# Antibody variants against a bacterial FkbP-type isomerase

The target was the bacterial FkbP-type 22 kDa peptidyl-prolyl cis-trans isomerase.

Target sequence, possibly a single domain: MTTPTFDTIEAQASYGIGLQVGQQLSESGLEGLLPEALVAGIADALEGKHPAVPVDVVHRALREIHERADAVRRQRFQTMAAEGVKYLEEKRQKRRCK

Starting antibody Fv, numbered sequentially along each chain: VH: QVQLQQSGPRLVRPSQTLSLTCAISGDSISIALAEQSWIRQSPSRGLEWLGRTLYFFKWNNKYAVSVESRITVNPDTSRNQFTLQLNSVTPEDTALYYCAREDYDDDTGELLFYWGQGTLVTVSS VL: QSALTQPASVSGSPGQSITISCTGTSSDVGRYKYIHWYQQHPDKAPKVLLYEDSKRPSGVSSRFSGSKSGNTASLTISGLQAEDQADYHCQSTGTFSRSVFGGGTKLTVL

Folding the sequences together gives this model.
Amino acid sequence: MTTPTFDTIEAQASYGIGLQVGQQLSESGLEGLLPEALVAGIADALEGKHPAVPVDVVHRALREIHERADAVRRQRFQTMAAEGVKYLEEKRQKRRCK
Amino acid sequence: QVQLQQSGPRLVRPSQTLSLTCAISGDSISIALAEQSWIRQSPSRGLEWLGRTLYFFKWNNKYAVSVESRITVNPDTSRNQFTLQLNSVTPEDTALYYCAREDYDDDTGELLFYWGQGTLVTVSS
Amino acid sequence: QSALTQPASVSGSPGQSITISCTGTSSDVGRYKYIHWYQQHPDKAPKVLLYEDSKRPSGVSSRFSGSKSGNTASLTISGLQAEDQADYHCQSTGTFSRSVFGGGTKLTVL
């Protein structure tokens, strides 16, 4: 891929905004985001175009992705909580052996 | 089945804060992308959308420009309800206030609409 | 907030077809926005008739149809019935955007 040139204030500001959005998305916990689809959605919104994907399909896809991310977070929390309970039980058993 | 039940005072004095509550039963307020909104209706203004909140990783609020300096919509997940706070009210804020919820049915893709029963609020000395 | 323009009143005879218009700017009607239509009888909350320009909820009669062209959305009621006498509201909204309502239209069935 060639390195694009951004030599106007507008292009440089737009690229900076893109970096900021990309950083926020990378921290959001969303997995499998496709940059080309993101750019297309942004471009269509800025141009006021009708969505290439029906609105109900977009909503269901976003909900599914969100629910998947929540499930991963819940599973990690349950694992951490179970490890904490196990730790406390091991400390209790050590005291009894004393 | 989803139902919205409103509560709150019917008389508020000028310069005070109008606070209304909308309780949701039959569904969780924190379902991602489901919209919770407030709308009011008066003879002089007709229906007026005031604002909404929705959950997507965090609570996301959007307000009508006409009231954005005075309005807050607050979700309360523990009570499964959301509130309207409208500061510094004047008699022009006298209206019938509705809460509403919009959400897509995952199975059919139909957008489902739910409205509260309405609360007539009078702003008067 | 921007206004959507609806006729203040329309009338029709039973069995006729009538059309109610909802006109805004390209940013309110045409640009990445969807129009919902609501029917409101006296002393009742609005009830959705159509969403996203032309989609009909389950339980709403096929006599109600919608279209959008340019900056104008239209609600058409065919086979007009006495029970259709009500106020009709259009609402412009979009994914993640603000919403606005039109001024409302009183339909009289003659």

All structures and outcomes here were computed, so the rankings reflect predictions and not measured affinities.

## The VH loops along the target helix

Design 1, VH F57W/G109R, ranked level with the starting antibody, which remained the reference (the best design so far). In CDR-H2, Phe57 had rested against target Leu30, His66, Ala69 and Arg73. The larger tryptophan shifted toward target Glu27, Ser28 and Gly29, keeping the Arg73 contact and a backbone hydrogen bond to His66. In CDR-H3, Arg109 put a positive charge near target Arg60, a possible repulsion.

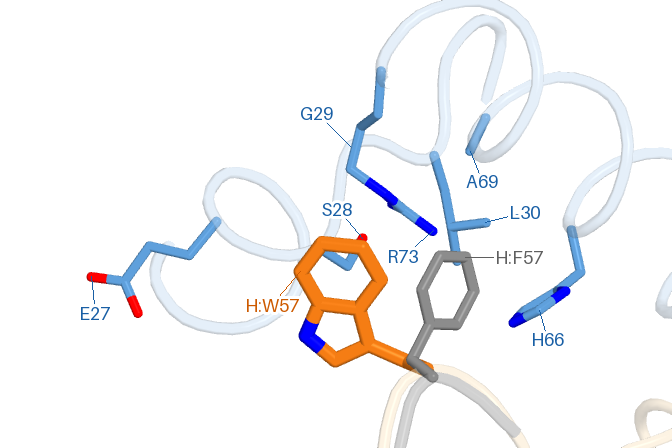
VH F57W near target Ser28, Leu30, His66 and Arg73, with the old side chain gray, the new one orange and target residues blue. Here and below, any dashes link polar atoms that lie close in one sampled model; the description keeps to bonds found in a majority of the models.

Design 2 combined VH A32Y/G109R and gave a predicted loss. Ala32 in CDR-H1 had touched target His66 while its backbone hydrogen-bonded to target Arg63. The variant could not be placed reliably, so its contacts were unknown. Since design 1 had tolerated Arg109, crowding by the bulky tyrosine seemed the likelier cause.

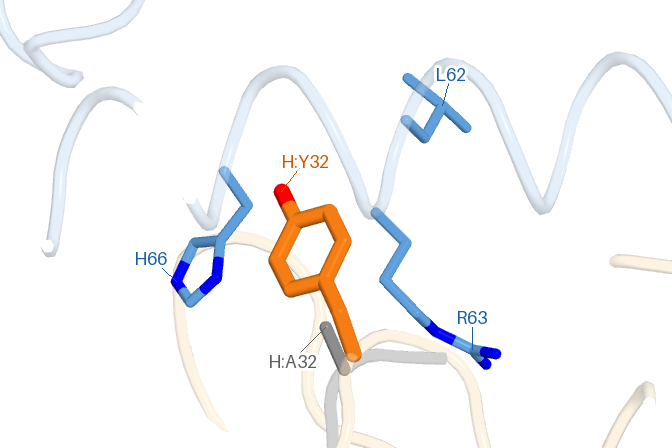
VH A32Y with target Leu62, Arg63 and His66.

With VH L33G/K58G in design 3, the modelled interface deteriorated. VH Leu33 had leaned on target His59 and Leu62, whereas VH Lys58 had no consistent partner. No dependable binding arrangement emerged. The glycines may have removed hydrophobic surface and loosened both CDR-H1 and CDR-H2.

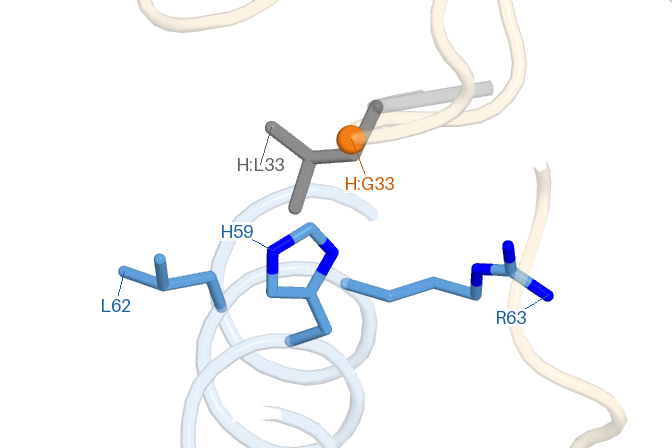
VH L33G beside target His59, Leu62 and Arg63.

Design 4, VH I31E/Y104E, ranked lower. VH Ile31 had only grazed target Arg63, but Tyr104 in CDR-H3 had lain across target Val55, Asp56 and His59. Glutamate there would give up the ring and bring a negative charge toward Asp56, although the variant's placement was too uncertain to confirm this.

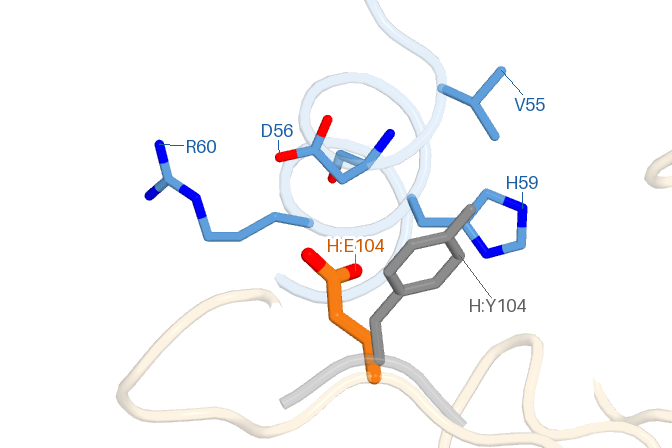
VH Y104E, overlaid on the reference pose, with target Val55, Asp56, His59 and Arg60.

Pairing VH L33G with VL G30R in design 5 left the ranking essentially unchanged. VH Gly33 hardly reached target His59, and VL Arg30 only brushed target His50. VH Ala32 lost its hydrogen bond to target Arg63, but VH Ile31 settled against that arginine, and the VL Lys33 backbone bonded to target His50. Losing the leucine was therefore tolerable here, perhaps because other contacts compensated.

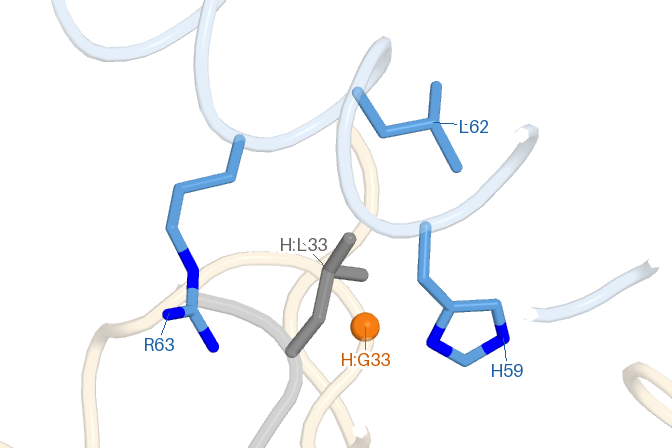
VH L33G with target His59, Leu62 and Arg63.

The modelled interaction got weaker with design 6, VH A32Y/F57Q. Both original residues had contacted target His66, and the variant found no convincing position. Glutamine removed an aromatic surface, while tyrosine added bulk. The tyrosine shared with design 2 again suggested limited room at VH 32, though it was never tested alone.

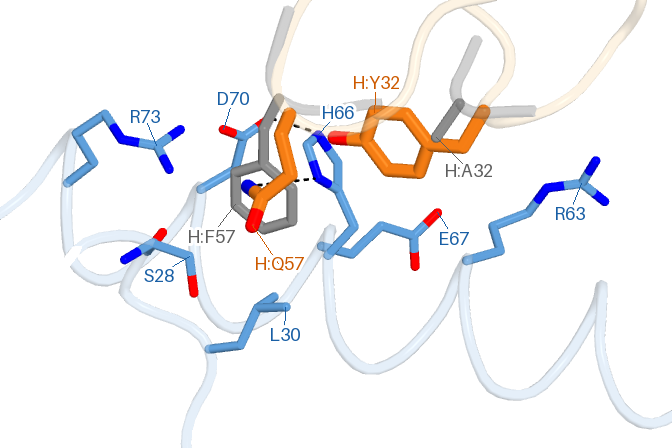
VH A32Y/F57Q amid target Ser28, Leu30, Arg63, His66 and Arg73.

## CDR-L1 and the VH contacts around target Leu62 and His66

Design 7, VL R31L/Y32F, brought neither a predicted gain nor a loss. VL Arg31 had touched target Gly48, and VL Tyr32 target Ala45. Their replacements met Lys49 and Gly48, respectively. This stretch of the target apparently accepted nonpolar neighbors, with no clear need for the charge or the hydroxyl.

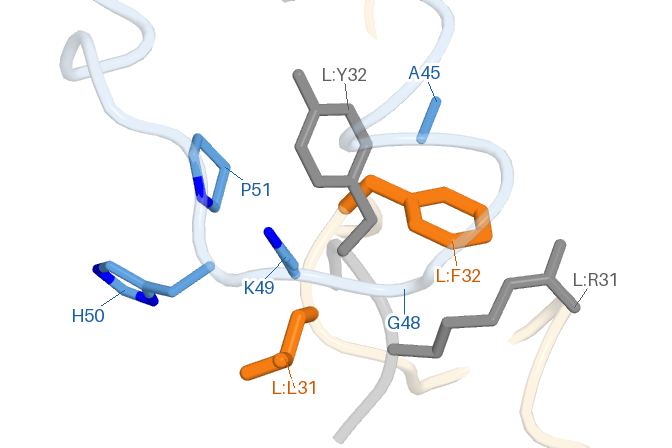
VL R31L/Y32F beside target Ala45, Gly48 and Lys49.

Design 8 joined VH F57W to VL Y32N and ranked alongside the reference. This time the tryptophan hydrogen-bonded to the target Ser28 backbone and covered Ser28, Gly29, Leu30 and Ala69. VL Asn32 exchanged tyrosine's contact with target Ala45 for a backbone-to-backbone bond with Gly48. New hydrogen bonds need not help, since polar groups give up water to form them.

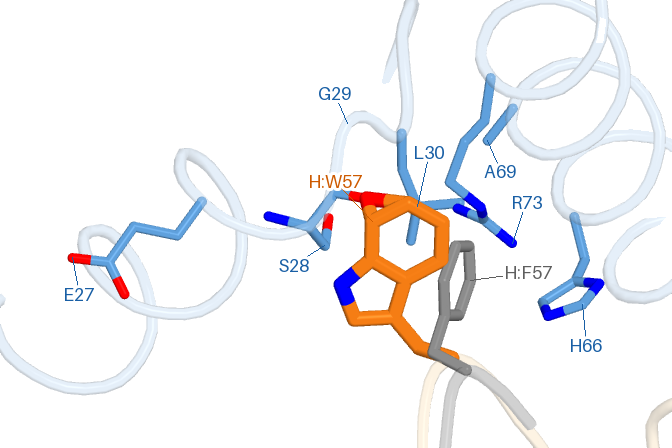
VH F57W with target Ser28, Gly29, Leu30, His66 and Ala69.

VH L33M with VL G30R, design 9, produced a predicted gain and became the reference. Methionine kept leucine's contact with target Leu62, though not His59. Where VL Gly30 had skimmed target Gly48, Arg30 made a backbone hydrogen bond to target His50. VL Arg31 also bonded to the target Glu47 backbone, and VH Ile31 met target Arg63. Design 5 differed only in having glycine at VH 33, so methionine was preferable in this setting, plausibly because its flexible hydrophobic chain reached Leu62.

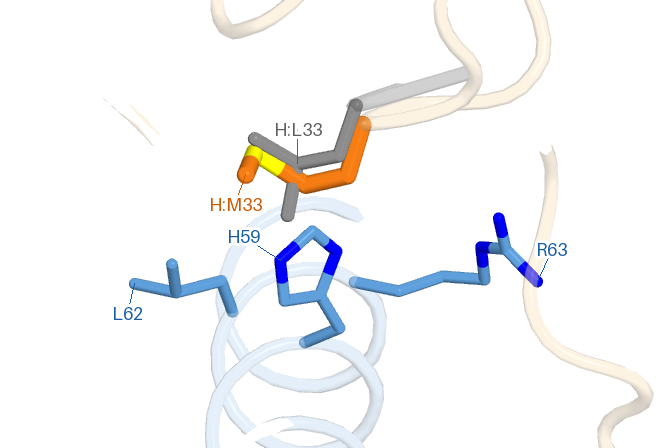
VH L33M near target His59, Leu62 and Arg63.

Design 10 added VH F56V and VL K33Y, and the modelled interaction held steady. VH Phe56 had nestled among target Leu30, Leu62 and His66, whereas valine scarcely reached the latter two. VL Tyr33 lay against target His50 and Pro51, where lysine had made only glancing contact with His50. Added VL contact may have offset the reduced VH contact, and neither mutation was kept.

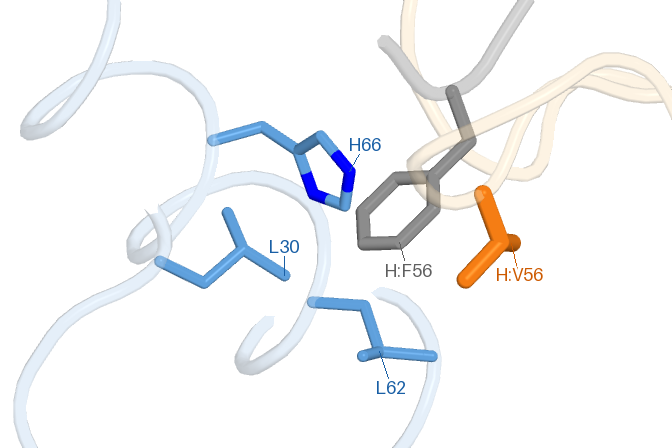
VH F56V with target Leu30, Leu62 and His66.

## CDR-H3 and its neighboring loops

Design 11, VH G109R with VL F96R, made no appreciable difference to the ranking. Unlike glycine, VH Arg109 formed a salt bridge with target Asp56, but it also sat near target Arg60, so attraction and repulsion may have cancelled. In CDR-L3, Arg96 lost phenylalanine's faint contact with target Leu62 and found no stable partner.

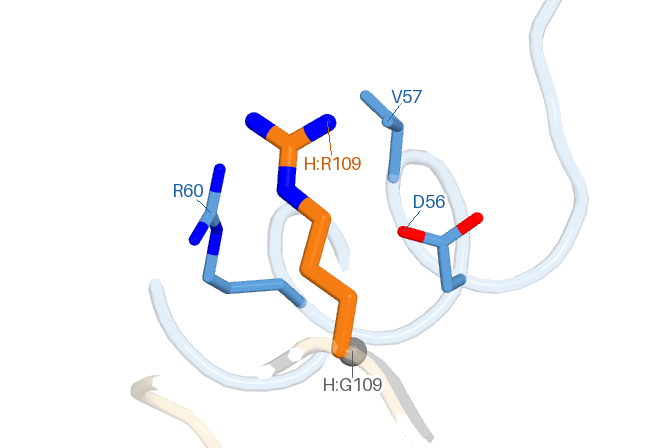
VH G109R beside target Asp56, Val57 and Arg60.

VH Y104D/G109N in design 12 caused a large predicted loss. Aspartate replaced the ring that had covered target Val55, Asp56 and His59, and asparagine added a side chain near Asp56. The resulting complex was too uncertain to read. Together with design 4, it suggested that an acid at VH 104 suited this patch poorly.

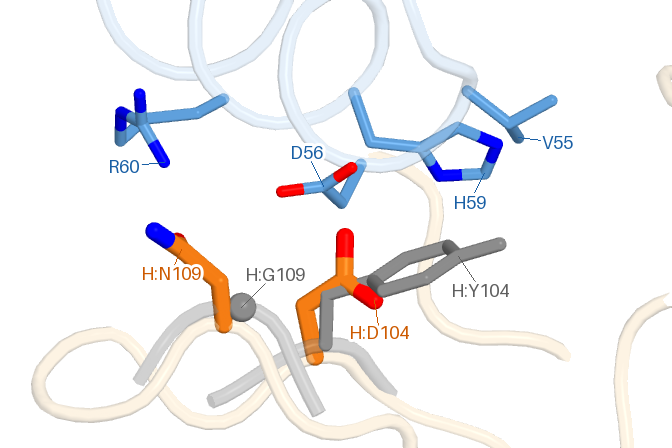
VH Y104D/G109N, overlaid on the reference pose, with target Val55, Asp56, His59 and Arg60.

With VH F57V/D106Q, design 13, the modelled interface improved greatly, and this became the reference. VH Val57 sat against target Ser28 and Leu30, giving up the ring's contacts with His66 and Ala69 but keeping the backbone bond to His66. VH Gln106 replaced a salt bridge to target Arg63 with close contact there and a backbone hydrogen bond to target Arg60. Compact valine may have fitted better, but the mutations were not separated, and hydrogen bonds were also lost in CDR-H1 and CDR-L1. The contacts did not explain the size of the gain.

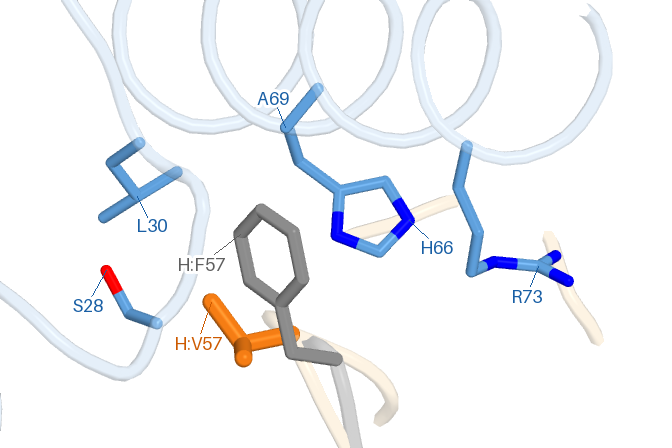
VH F57V among target Ser28, Leu30, His66, Ala69 and Arg73.

Design 14, VH Y104F/Q106D, ranked higher and took over as the reference. VH Phe104 covered target Val55, Asp56 and His59 just as tyrosine had, suggesting that the hydroxyl was dispensable. Returning to Asp106 restored the salt bridge with target Arg63. Backbone hydrogen bonds also formed from VH Ala32 to target Arg63, VL Arg30 to target His50, and VL Tyr32 to target Gly48. Either mutation could have driven the gain, but a high rank evidently did not require Gln106.

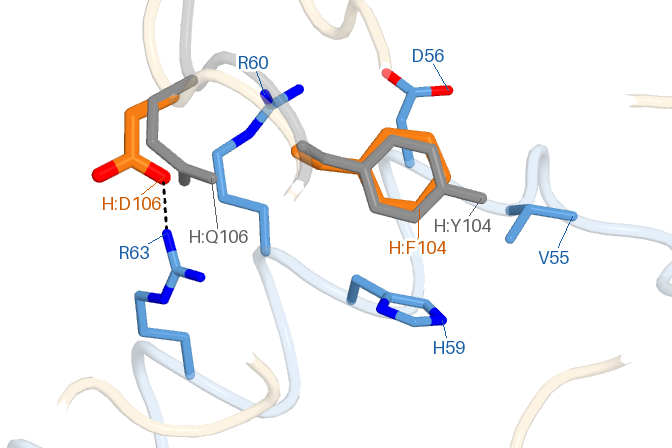
VH Y104F/Q106D with target Val55, Asp56, His59, Arg60 and Arg63.

## VH and VL contacts from target His50 to His66

Design 15 combined VH M33F with VL E52L, and the modelled interaction got much weaker. In the reference, VH Met33 reached target His59 and Leu62, while the rigid phenylalanine retained only Leu62. In CDR-L2, Leu52 touched target Val55 as glutamate had. Elsewhere, VH Phe104 lost target Val55 and the CDR-L1 hydrogen bonds rearranged, hinting that one or both mutations had shifted how the antibody sat.

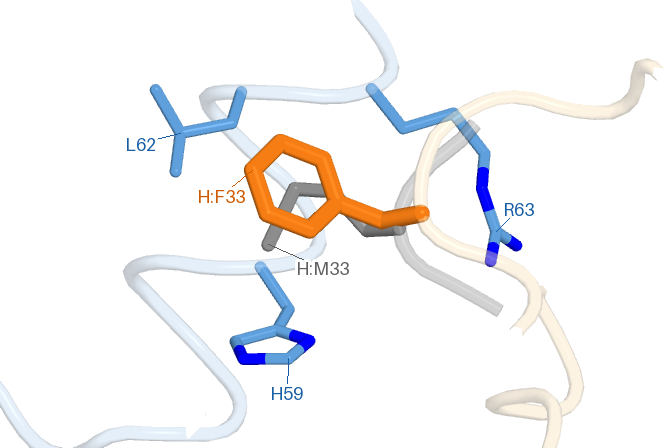
VH M33F near target His59, Leu62 and Arg63.

Design 16, VH M33Y/F104H, ranked far lower. Both replaced residues had supplied nonpolar surface around target His59, with methionine extending to Leu62 and phenylalanine to Val55. No trustworthy arrangement was obtained. Tyrosine may have been too bulky, or histidine too polar.

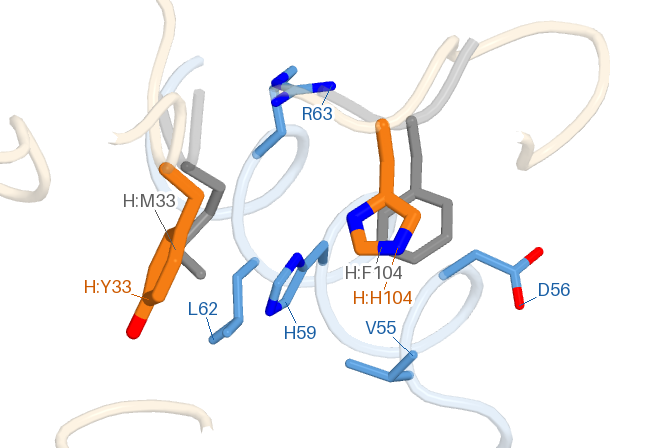
VH M33Y/F104H with target Val55, Asp56, His59, Leu62 and Arg63.

For VH G109D with VL S99A, design 17, the predicted loss was large. VH Asp109 gained a salt bridge to target Arg60, and neither residue at VL 99 made lasting target contact. However, VH Phe104 left target Val55, VL Arg30 and Arg31 lost hydrogen bonds to target His50 and Leu46, and VL Tyr32 found new partners. That wider rearrangement may have outweighed the attractive charge pair.

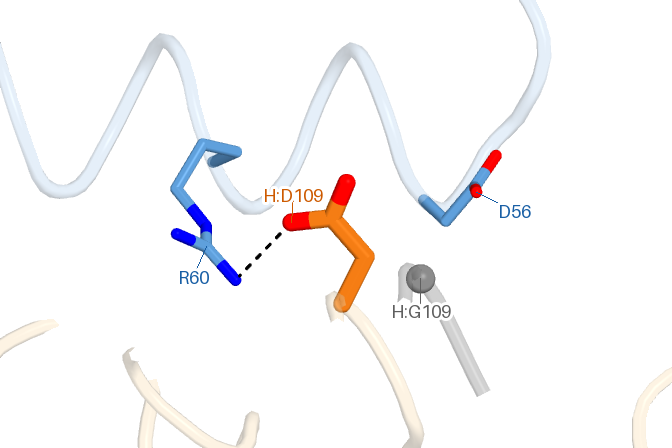
VH G109D beside target Asp56 and Arg60.

In design 18, VH V57I with VL Y34F, the modelled interface deteriorated. VH Ile57 kept valine's contacts with target Ser28, Leu30 and His66. VL Phe34 retained target Val55 but lost tyrosine's contact with His50, and VL Arg30 lost its bond to that histidine. These changes pointed toward the missing hydroxyl, although a cost from the larger isoleucine could not be excluded.

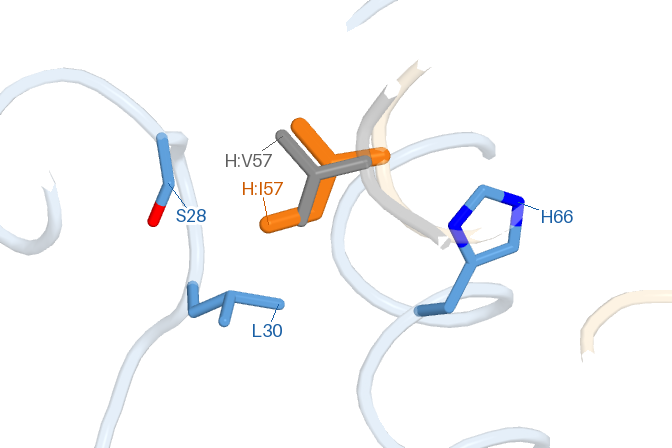
VH V57I with target Ser28, Leu30 and His66.

## The interface as a whole

Design 14 was the best overall, carrying VH L33M/F57V/Y104F and VL G30R. It ranked far higher than the start, and its interface was predicted with moderate confidence.

Its sequence: VH: QVQLQQSGPRLVRPSQTLSLTCAISGDSISIAMAEQSWIRQSPSRGLEWLGRTLYFVKWNNKYAVSVESRITVNPDTSRNQFTLQLNSVTPEDTALYYCAREDFDDDTGELLFYWGQGTLVTVSS VL: QSALTQPASVSGSPGQSITISCTGTSSDVRRYKYIHWYQQHPDKAPKVLLYEDSKRPSGVSSRFSGSKSGNTASLTISGLQAEDQADYHCQSTGTFSRSVFGGGTKLTVL

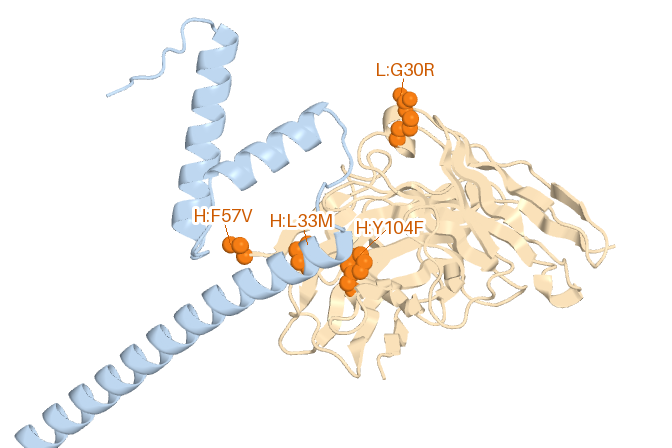
The whole final complex, with the target pale blue, the antibody pale orange and side chains that differ from the start as orange spheres.

The predictions favored hydrophobic cover along the target helix from Val55 to His66: phenylalanine or tyrosine at VH 104, flexible methionine at VH 33 and small alanine at VH 32. VH Asp103 and Asp106 complemented target Arg63, although glutamine at 106 also appeared in a high-ranking design. Compact VH Val57 sat by target Ser28 and Leu30 while its backbone held His66. In VL, the favored arrangement had backbone hydrogen bonds from CDR-L1 to target Gly48 and His50, with Tyr34 spanning target His50 and Val55. Side-chain identity seemed less important at VL 31 and 32.

Because mutations came in pairs, the cautions were inferences. The predictions argued against acids or histidine at VH 104, aromatic rings at VH 32 or 33, and removing the VL Tyr34 hydroxyl. They also gave no reason to add charge at VH 109, where even a new salt bridge came without a predicted gain.